Student: The target is the delta subunit of mitochondrial ATP synthase F(1) from Dictyostelium discoideum: SDLLTFSLLSPHQTIYKDKKAQLVTLPGAKGIFGVAKNHVPRIAELKPGVIQINHENGDLEKFFISGGFAFVNPDASCYINTIEAVPIDQLDAEEVKNGLARYTQLYNDAQEENAKAVALIGLETYQQMAFACGVSA

The starting binder is a nanobody, numbered sequentially along its chain: EVQLVESGGGLVQAGGSLRLSCVASGITFSNNVMAWYRQPPGNERDWVATILRTITMYADSVKGRFTVSRDNAKNTLYLQMNSLEPEDTATYYCWDEDNDIWGQGTLVTVSS

The two are predicted to dock like this:
């Protein structure tokens, strides 16, 4: 078959298990990459960003993820272990705006190295959510 | 041995167009995930576009201006670049994602 088998998993739920897809595009830490049936084996760290799934029937689905890892296996399977995954159409633009403002403030106000690093992670996550749902920073 | 060779780069004025080619040898890539990346001078490689059969995706910075396509009979991947801007200046690379093989790159310079 010309189809990838993929699973999209988080610690709290299985969103997809062994689902067929034409292409899964992932926000790799080293750049966006696409996975289909014949992809070489790879383990990739994922950064906050959008997973795009081109389903077997051609439907397009997008999830925002806060990070994770992707495992591309030799047997044409791909396991995507996320921390969080939210369908793009369920992102609340007002809540994303509020979160972006909050983490901007936390980052600007942080005086300790560790606090600033934690704030930056949140800021980057909300910046990517804002981009994904079309919210101006 | 599998090789990808890019061509078509050069000097062009802002607003101009170029078409890049990537010719594959040693493989048939018609069902492979192929991508274009670019590396601006002194910077990291940035994703430009991805293609699998008829499925295409583009970076926001090039959407509407660049078109990726392929000619399976010629085993060639193309990148049509229109409305070029100085920030498009970079070495452009094609990537066979399935086999993790990169071309050598072709330089595009856009003058203002």
């Amino acid at each position: 078959s010309d189809l990838l088998t993929f699973s999209l998993l988080s610690p709290h739920q299985t969103i997809y298990k062994d689902k067929k897809a034409q292409l899964v595009t992932l926000p790799g830490a080293k750049g966006i990459f696409g996975v289909a049936k014949n992809h070489v084996p790879r383990i990739a760290e994922l950064k906050p960003g959008v997973i795009q799934i081109n389903h077997e029937n051609g439907d397009l689905e997008k999830f925002f993820i806060s990070g994770g890892f992707a495992f591309v296996n030799p047997d044409a399977s791909c396991y995507i272990n996320t921390i969080e995954a939210v369908p793009i159409d369920q992102l609340d633009a007002e809540e994303v705006k509020n979160g972006l403002a909050r983490y901007t403030q936390l980052y600007n106000d942080a005086q300790e190295e560790n606090a600033k690093a934690v704030a930056l992670i949140g800021l980057e996550t909300y910046q990517q959510m804002a981009f994904a749902c079309g919210v101006s920073a | 041995e599998v090789q990808l060779v890019e061509s078509g780069g050069g000097l062009v004025q802002a607003g101009g167009s170029l078409r890049l080619s990537c010719v594959a040898s040693g493989i048939t890539f018609s069902n492979n995930v192929m991508a274009w990346y670019r590396q601006p001078p002194g910077n990291e490689r940035d994703w430009v576009a991805t293609i699998l059969r008829t499925i295409t995706m583009y970076a926001d910075s090039v959407k509407g201006r660049f078109t990726v396509s392929r000619d399976n009979a010629k085993n060639t991947l193309y990148l049509q670049m229109n409305s070029l801007e100085p920030e498009d200046t970079a070495t452009y690379y094609c990537w066979d994602e399935d086999n993790d093989i990169w071309g050598q790159g072709t330089l595009v310079t856009v003058s203002s």

Where does it sit?

Tutor: On target strands carrying Q22, L23, I32 to G34, Q52 and N54, with the N38 to V40 loop and helical F131 also involved. Every structure here is a model, so every effect on binding is a prediction.

Student: What do the nanobody edits R53H and W95A do?

Tutor: R53 in CDR2 grazes target D2 and Q22, while W95 in CDR3 rests against target F33. The pair is predicted to destabilize the complex greatly. No reliable pose emerges; losing the large ring may matter, but neither edit is tested alone.

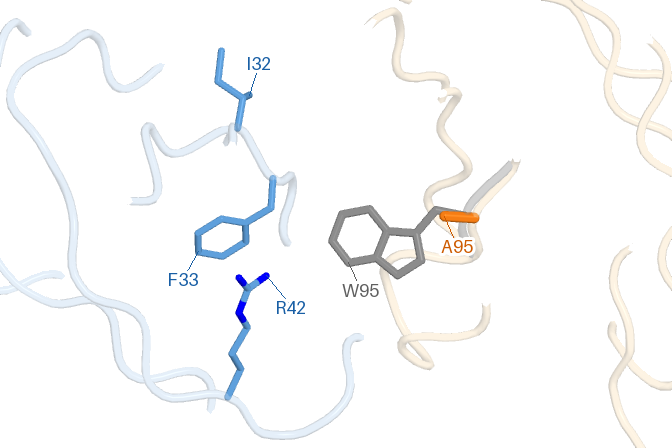
W95A overlaid on the earlier pose near target I32, F33 and R42, with the old side chain gray, the new one orange and target residues blue. Here and below, any dashes link polar atoms that lie close in one sampled model; some don't hold up in repeat predictions, and the text doesn't count them.

Student: How about L52Q with D98G?

Tutor: L52 in CDR2 meets target L23. D98 in CDR3 lies against target N38 and H39 and shares a backbone hydrogen bond with V40. This variant is predicted to destabilize the complex severely, and its placement is uncertain. Glutamine may suit the greasy leucine poorly, and glycine could loosen CDR3.

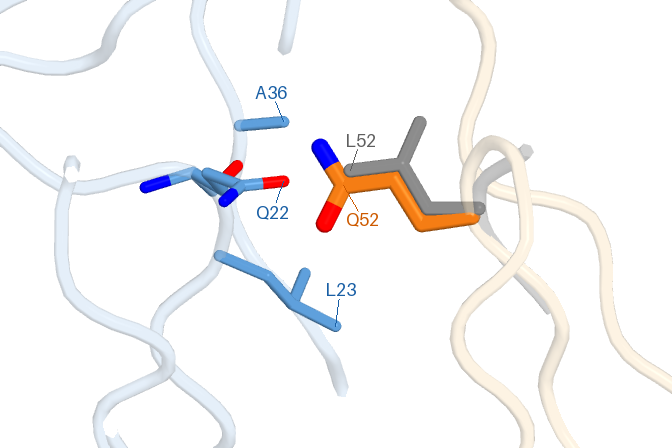
L52Q overlaid on the earlier pose, with target Q22, L23 and A36.

Student: And L52Q with R53N?

Tutor: These replace the contact with target L23 and the light touch on D2 and Q22. The prediction is strong destabilization, without a dependable pose. Both L52Q variants suggest a need for a nonpolar side chain, though each carries another edit.

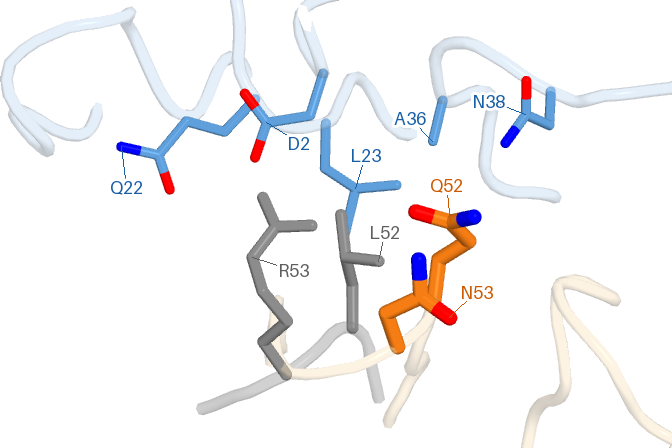
L52Q and R53N beside target D2, Q22, L23, A36 and N38.

Student: What about R53S and N99V?

Tutor: Both old residues are peripheral, with N99 in CDR3 just brushing target V40. Together the edits are predicted to destabilize the complex sharply. No clear docking results, and such slight original contacts don't explain why.

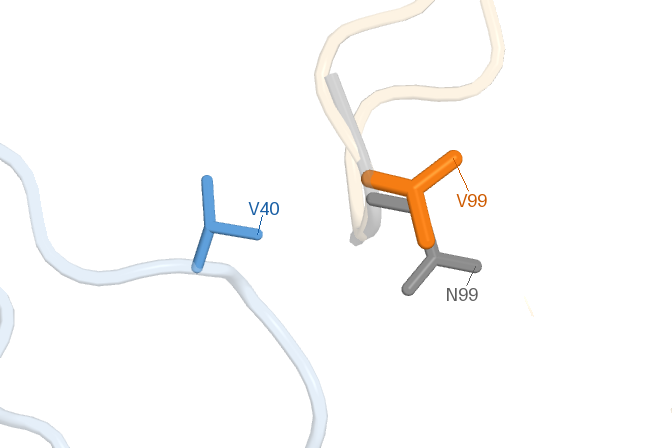
N99V beside target V40.

Student: What follows from V33Y and E97T?

Tutor: V33 in CDR1 nestles against target L23 and G34. E97 in CDR3 contacts target F33 and hydrogen-bonds to the G34 backbone. A large destabilization is predicted, with the pose unresolved. Tyrosine may crowd the strand, and threonine may be too short to reach that backbone.

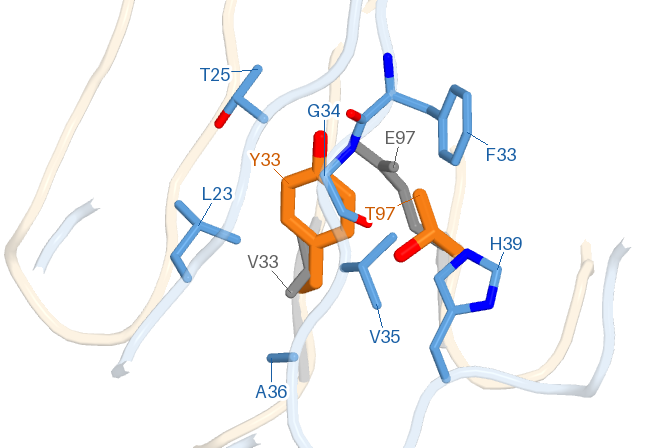
V33Y and E97T overlaid on the earlier pose, around target L23, F33 and G34.

Student: Suppose the edits are W95Y and E97Q?

Tutor: Both original side chains touch target F33. The variant is predicted to destabilize the complex heavily. It has no trustworthy pose, so keeping a ring at 95 and a similar shape at 97 is apparently not enough.

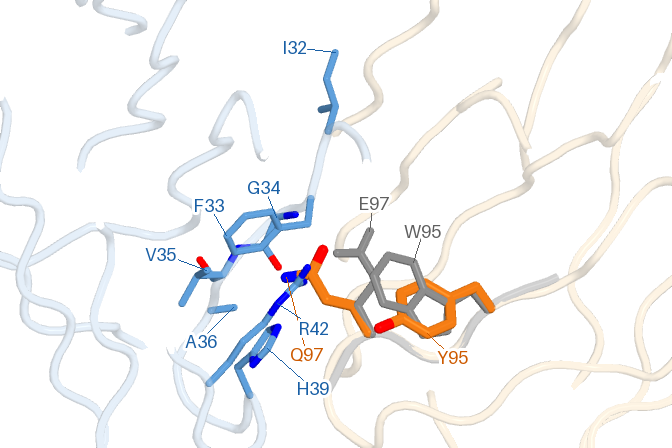
W95Y and E97Q overlaid on the earlier pose, around target F33, G34 and R42.

Student: And V33Y with N99S?

Tutor: The valine adjoins target L23 and G34, and the asparagine skims V40. Major destabilization is predicted, and the nanobody cannot be placed reliably. Crowding by tyrosine would fit both V33Y variants, though their other edits may contribute.

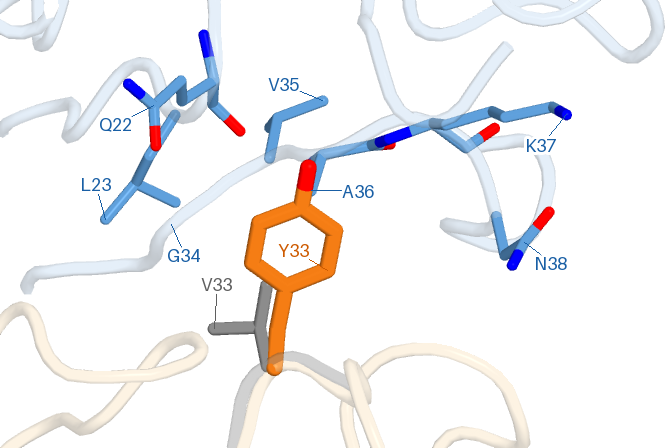
V33Y overlaid on the earlier pose, near target L23, G34 and A36.

Student: How do L52W and I55N fare?

Tutor: L52 touches target L23, and I55, also in CDR2, leans on target Q22 and N54. They are predicted to destabilize the complex greatly, leaving no convincing arrangement. Tryptophan is nonpolar but perhaps too bulky, while asparagine gives up hydrocarbon surface.

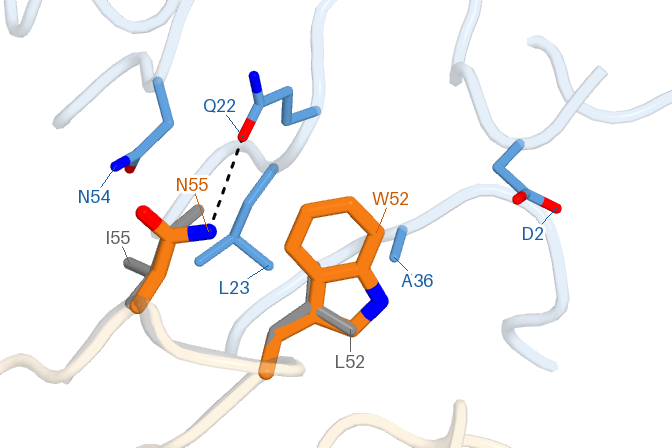
L52W and I55N near target Q22, L23 and N54.

Student: What about L52N with W95E?

Tutor: These replace the partners of target L23 and F33. The models predict severe destabilization and offer no firm pose. Putting polar groups against two hydrophobic residues is a plausible cause.

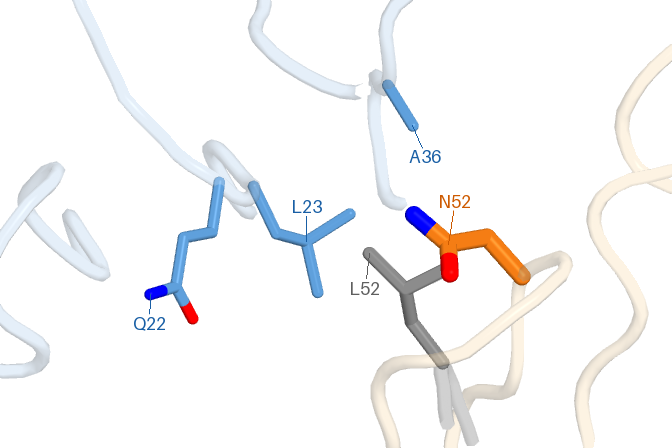
L52N beside target Q22, L23 and A36.

Student: And E97R with D98E?

Tutor: The old pair hydrogen-bonds to the target backbone at G34 and V40. This variant is predicted to destabilize the complex drastically. Its position is unsettled; reversing one charge and lengthening the neighboring side chain could upset how CDR3 fits.

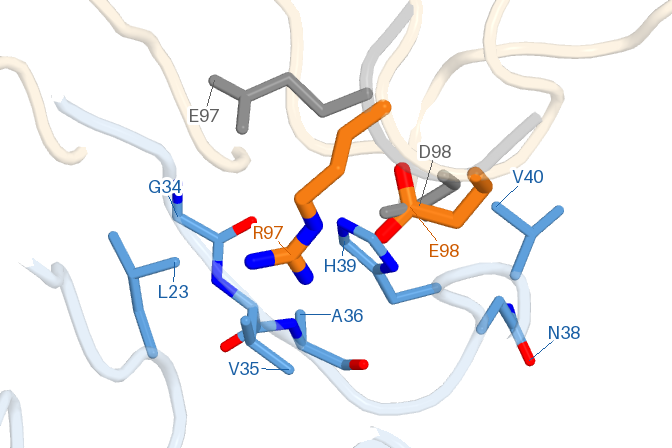
E97R and D98E overlaid on the earlier pose, near target G34, N38, H39 and V40.

Student: What happens with I55L and M57S?

Tutor: I55 contacts target Q22 and N54, and M57 in CDR2 lies against target T25 and Q52. The pair is predicted to stabilize the complex, making this the best design so far. L55 keeps both contacts, while S57 only grazes Q52. A small polar residue may suit that polar surface, but the contacts don't establish which edit helps.

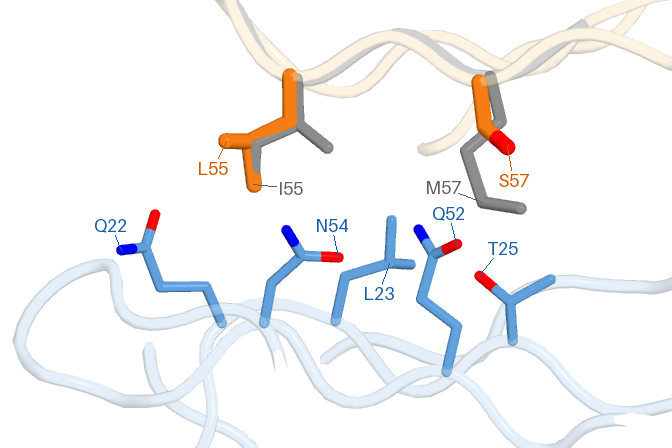
I55L and M57S among target Q22, T25, Q52 and N54.

Student: With those carried forward, what do E97M and D98Q do?

Tutor: The two acidic residues engage target F33, G34 and the N38 to V40 loop. Against the best design so far, strong destabilization is predicted, with no credible pose. Methionine cannot reproduce the carboxylate's hydrogen bonding, and glutamine may be too long for the loop.

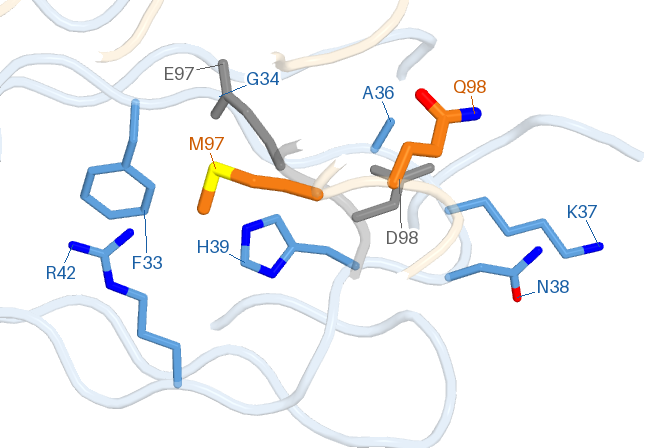
E97M and D98Q near target F33, G34, N38 and H39.

Student: And E97L with N99H?

Tutor: E97 meets target F33 and G34, while N99 hardly reaches V40. These edits are predicted to destabilize the complex substantially. The docking is uncertain; leucine could cover a phenyl ring, but its side chain cannot hydrogen-bond.

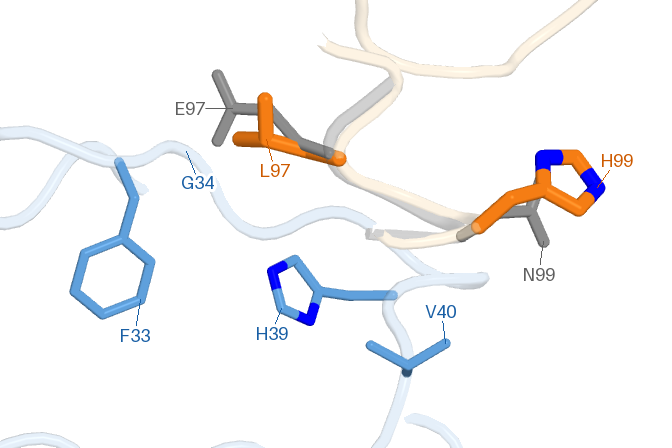
E97L and N99H overlaid on the earlier pose, near target F33, G34 and V40.

Student: How about V33P and S57E?

Tutor: V33 now touches target L23, G34 and A36, and S57 sits at the edge of Q52. A steep loss of stability is predicted, without a reliable pose. Proline may distort the nanobody's backbone, and glutamate adds both bulk and charge.

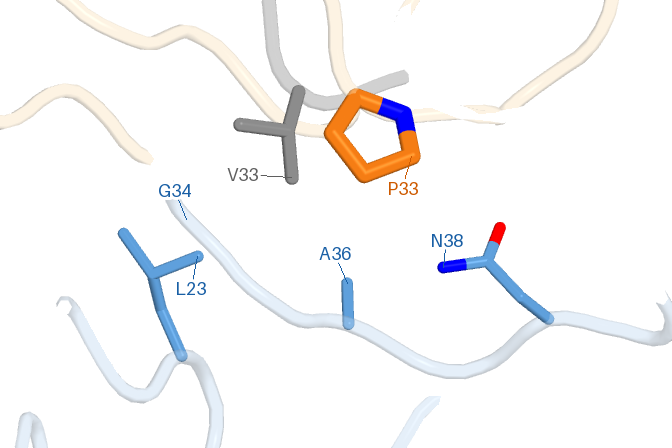
V33P near target L23, G34, A36 and N38.

Student: What comes of S57T and D98I?

Tutor: S57 brushes target Q52, while D98 holds N38, H39 and the V40 backbone. The variant is predicted to destabilize the complex greatly. T57 gains a hydrogen bond to Q52, but I98 keeps only H39, and nanobody L55 loses target N54. The weakened loop contact probably outweighs the new bond.

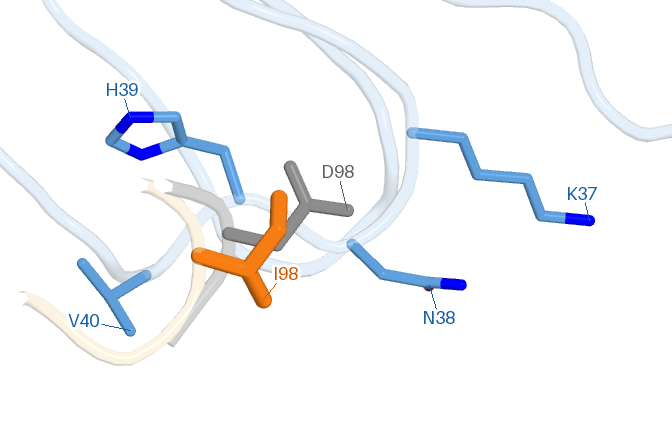
D98I beside target K37, N38, H39 and V40.

Student: And E97Y with N99V?

Tutor: E97 contacts target F33 and G34, and N99 lightly touches V40. Again the prediction is a large destabilization, with no settled pose. Tyrosine may be too large here, although N99V also appears in an earlier unfavorable variant.

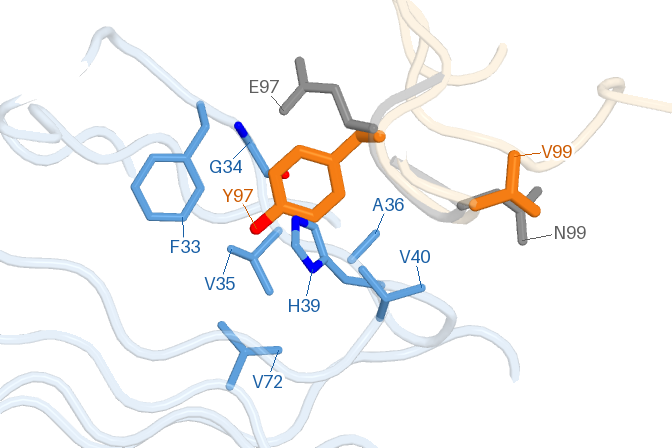
E97Y and N99V overlaid on the earlier pose, near target F33, G34 and V40.

Student: What about L55I and W95R?

Tutor: L55 rests against target Q22 and N54, and W95 against F33. The pair is predicted to stabilize the complex and becomes the best design so far. The restored I55 keeps both contacts. R95 gives up F33 and sits near target R42, a like charge that would normally repel it, so the contacts don't explain the gain. Tryptophan is evidently replaceable, which cautions against blaming its loss for earlier outcomes.

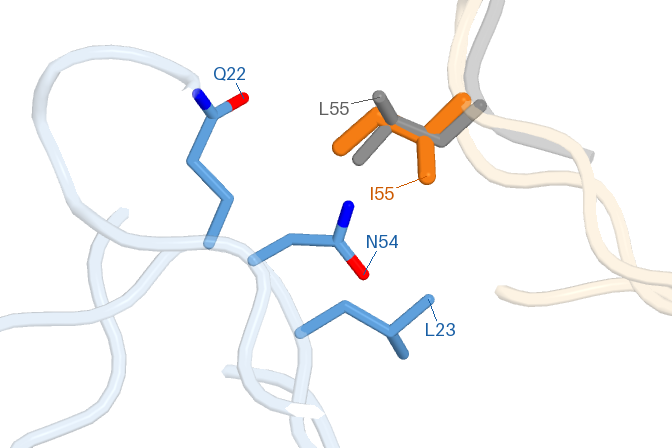
L55I beside target Q22, L23 and N54.

Student: Which design is best overall?

Tutor: That one, which differs from the start by M57S and W95R: EVQLVESGGGLVQAGGSLRLSCVASGITFSNNVMAWYRQPPGNERDWVATILRTITSYADSVKGRFTVSRDNAKNTLYLQMNSLEPEDTATYYCRDEDNDIWGQGTLVTVSS

It is predicted to form a much more stable complex than the starting design, with moderate confidence in the interface.

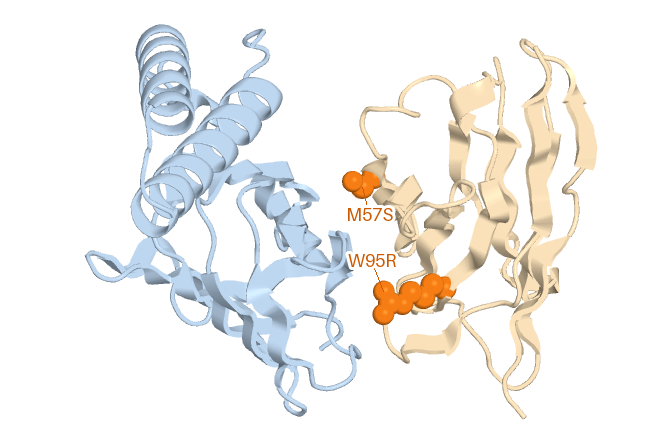
The whole final complex, with the target pale blue, the nanobody pale orange and side chains that differ from the start as orange spheres.

Student: So what does this target want from a binder?

Tutor: The predictions favor modest nonpolar side chains, V33 and L52, against target L23, and isoleucine or leucine at 55 against Q22 and N54. In the final model, nanobody R53 hydrogen-bonds to target Q22 and the small, polar S57 to Q52. CDR3 does best with E97 against target F33 and D98 along N38 to V40. From the framework, Y37 and W47 engage target I32 and D60 meets F131, though none is varied.

Arginine at 95 belongs to the best design despite neighboring target R42, and nanobody K63 likewise lies near target K62, so neither pairing is a principle to copy. The predictions argue against tyrosine or proline at 33, polar or bulky residues at 52, and replacing R53, E97, D98 or N99. Because every variant carries two edits, each single-position preference remains an inference.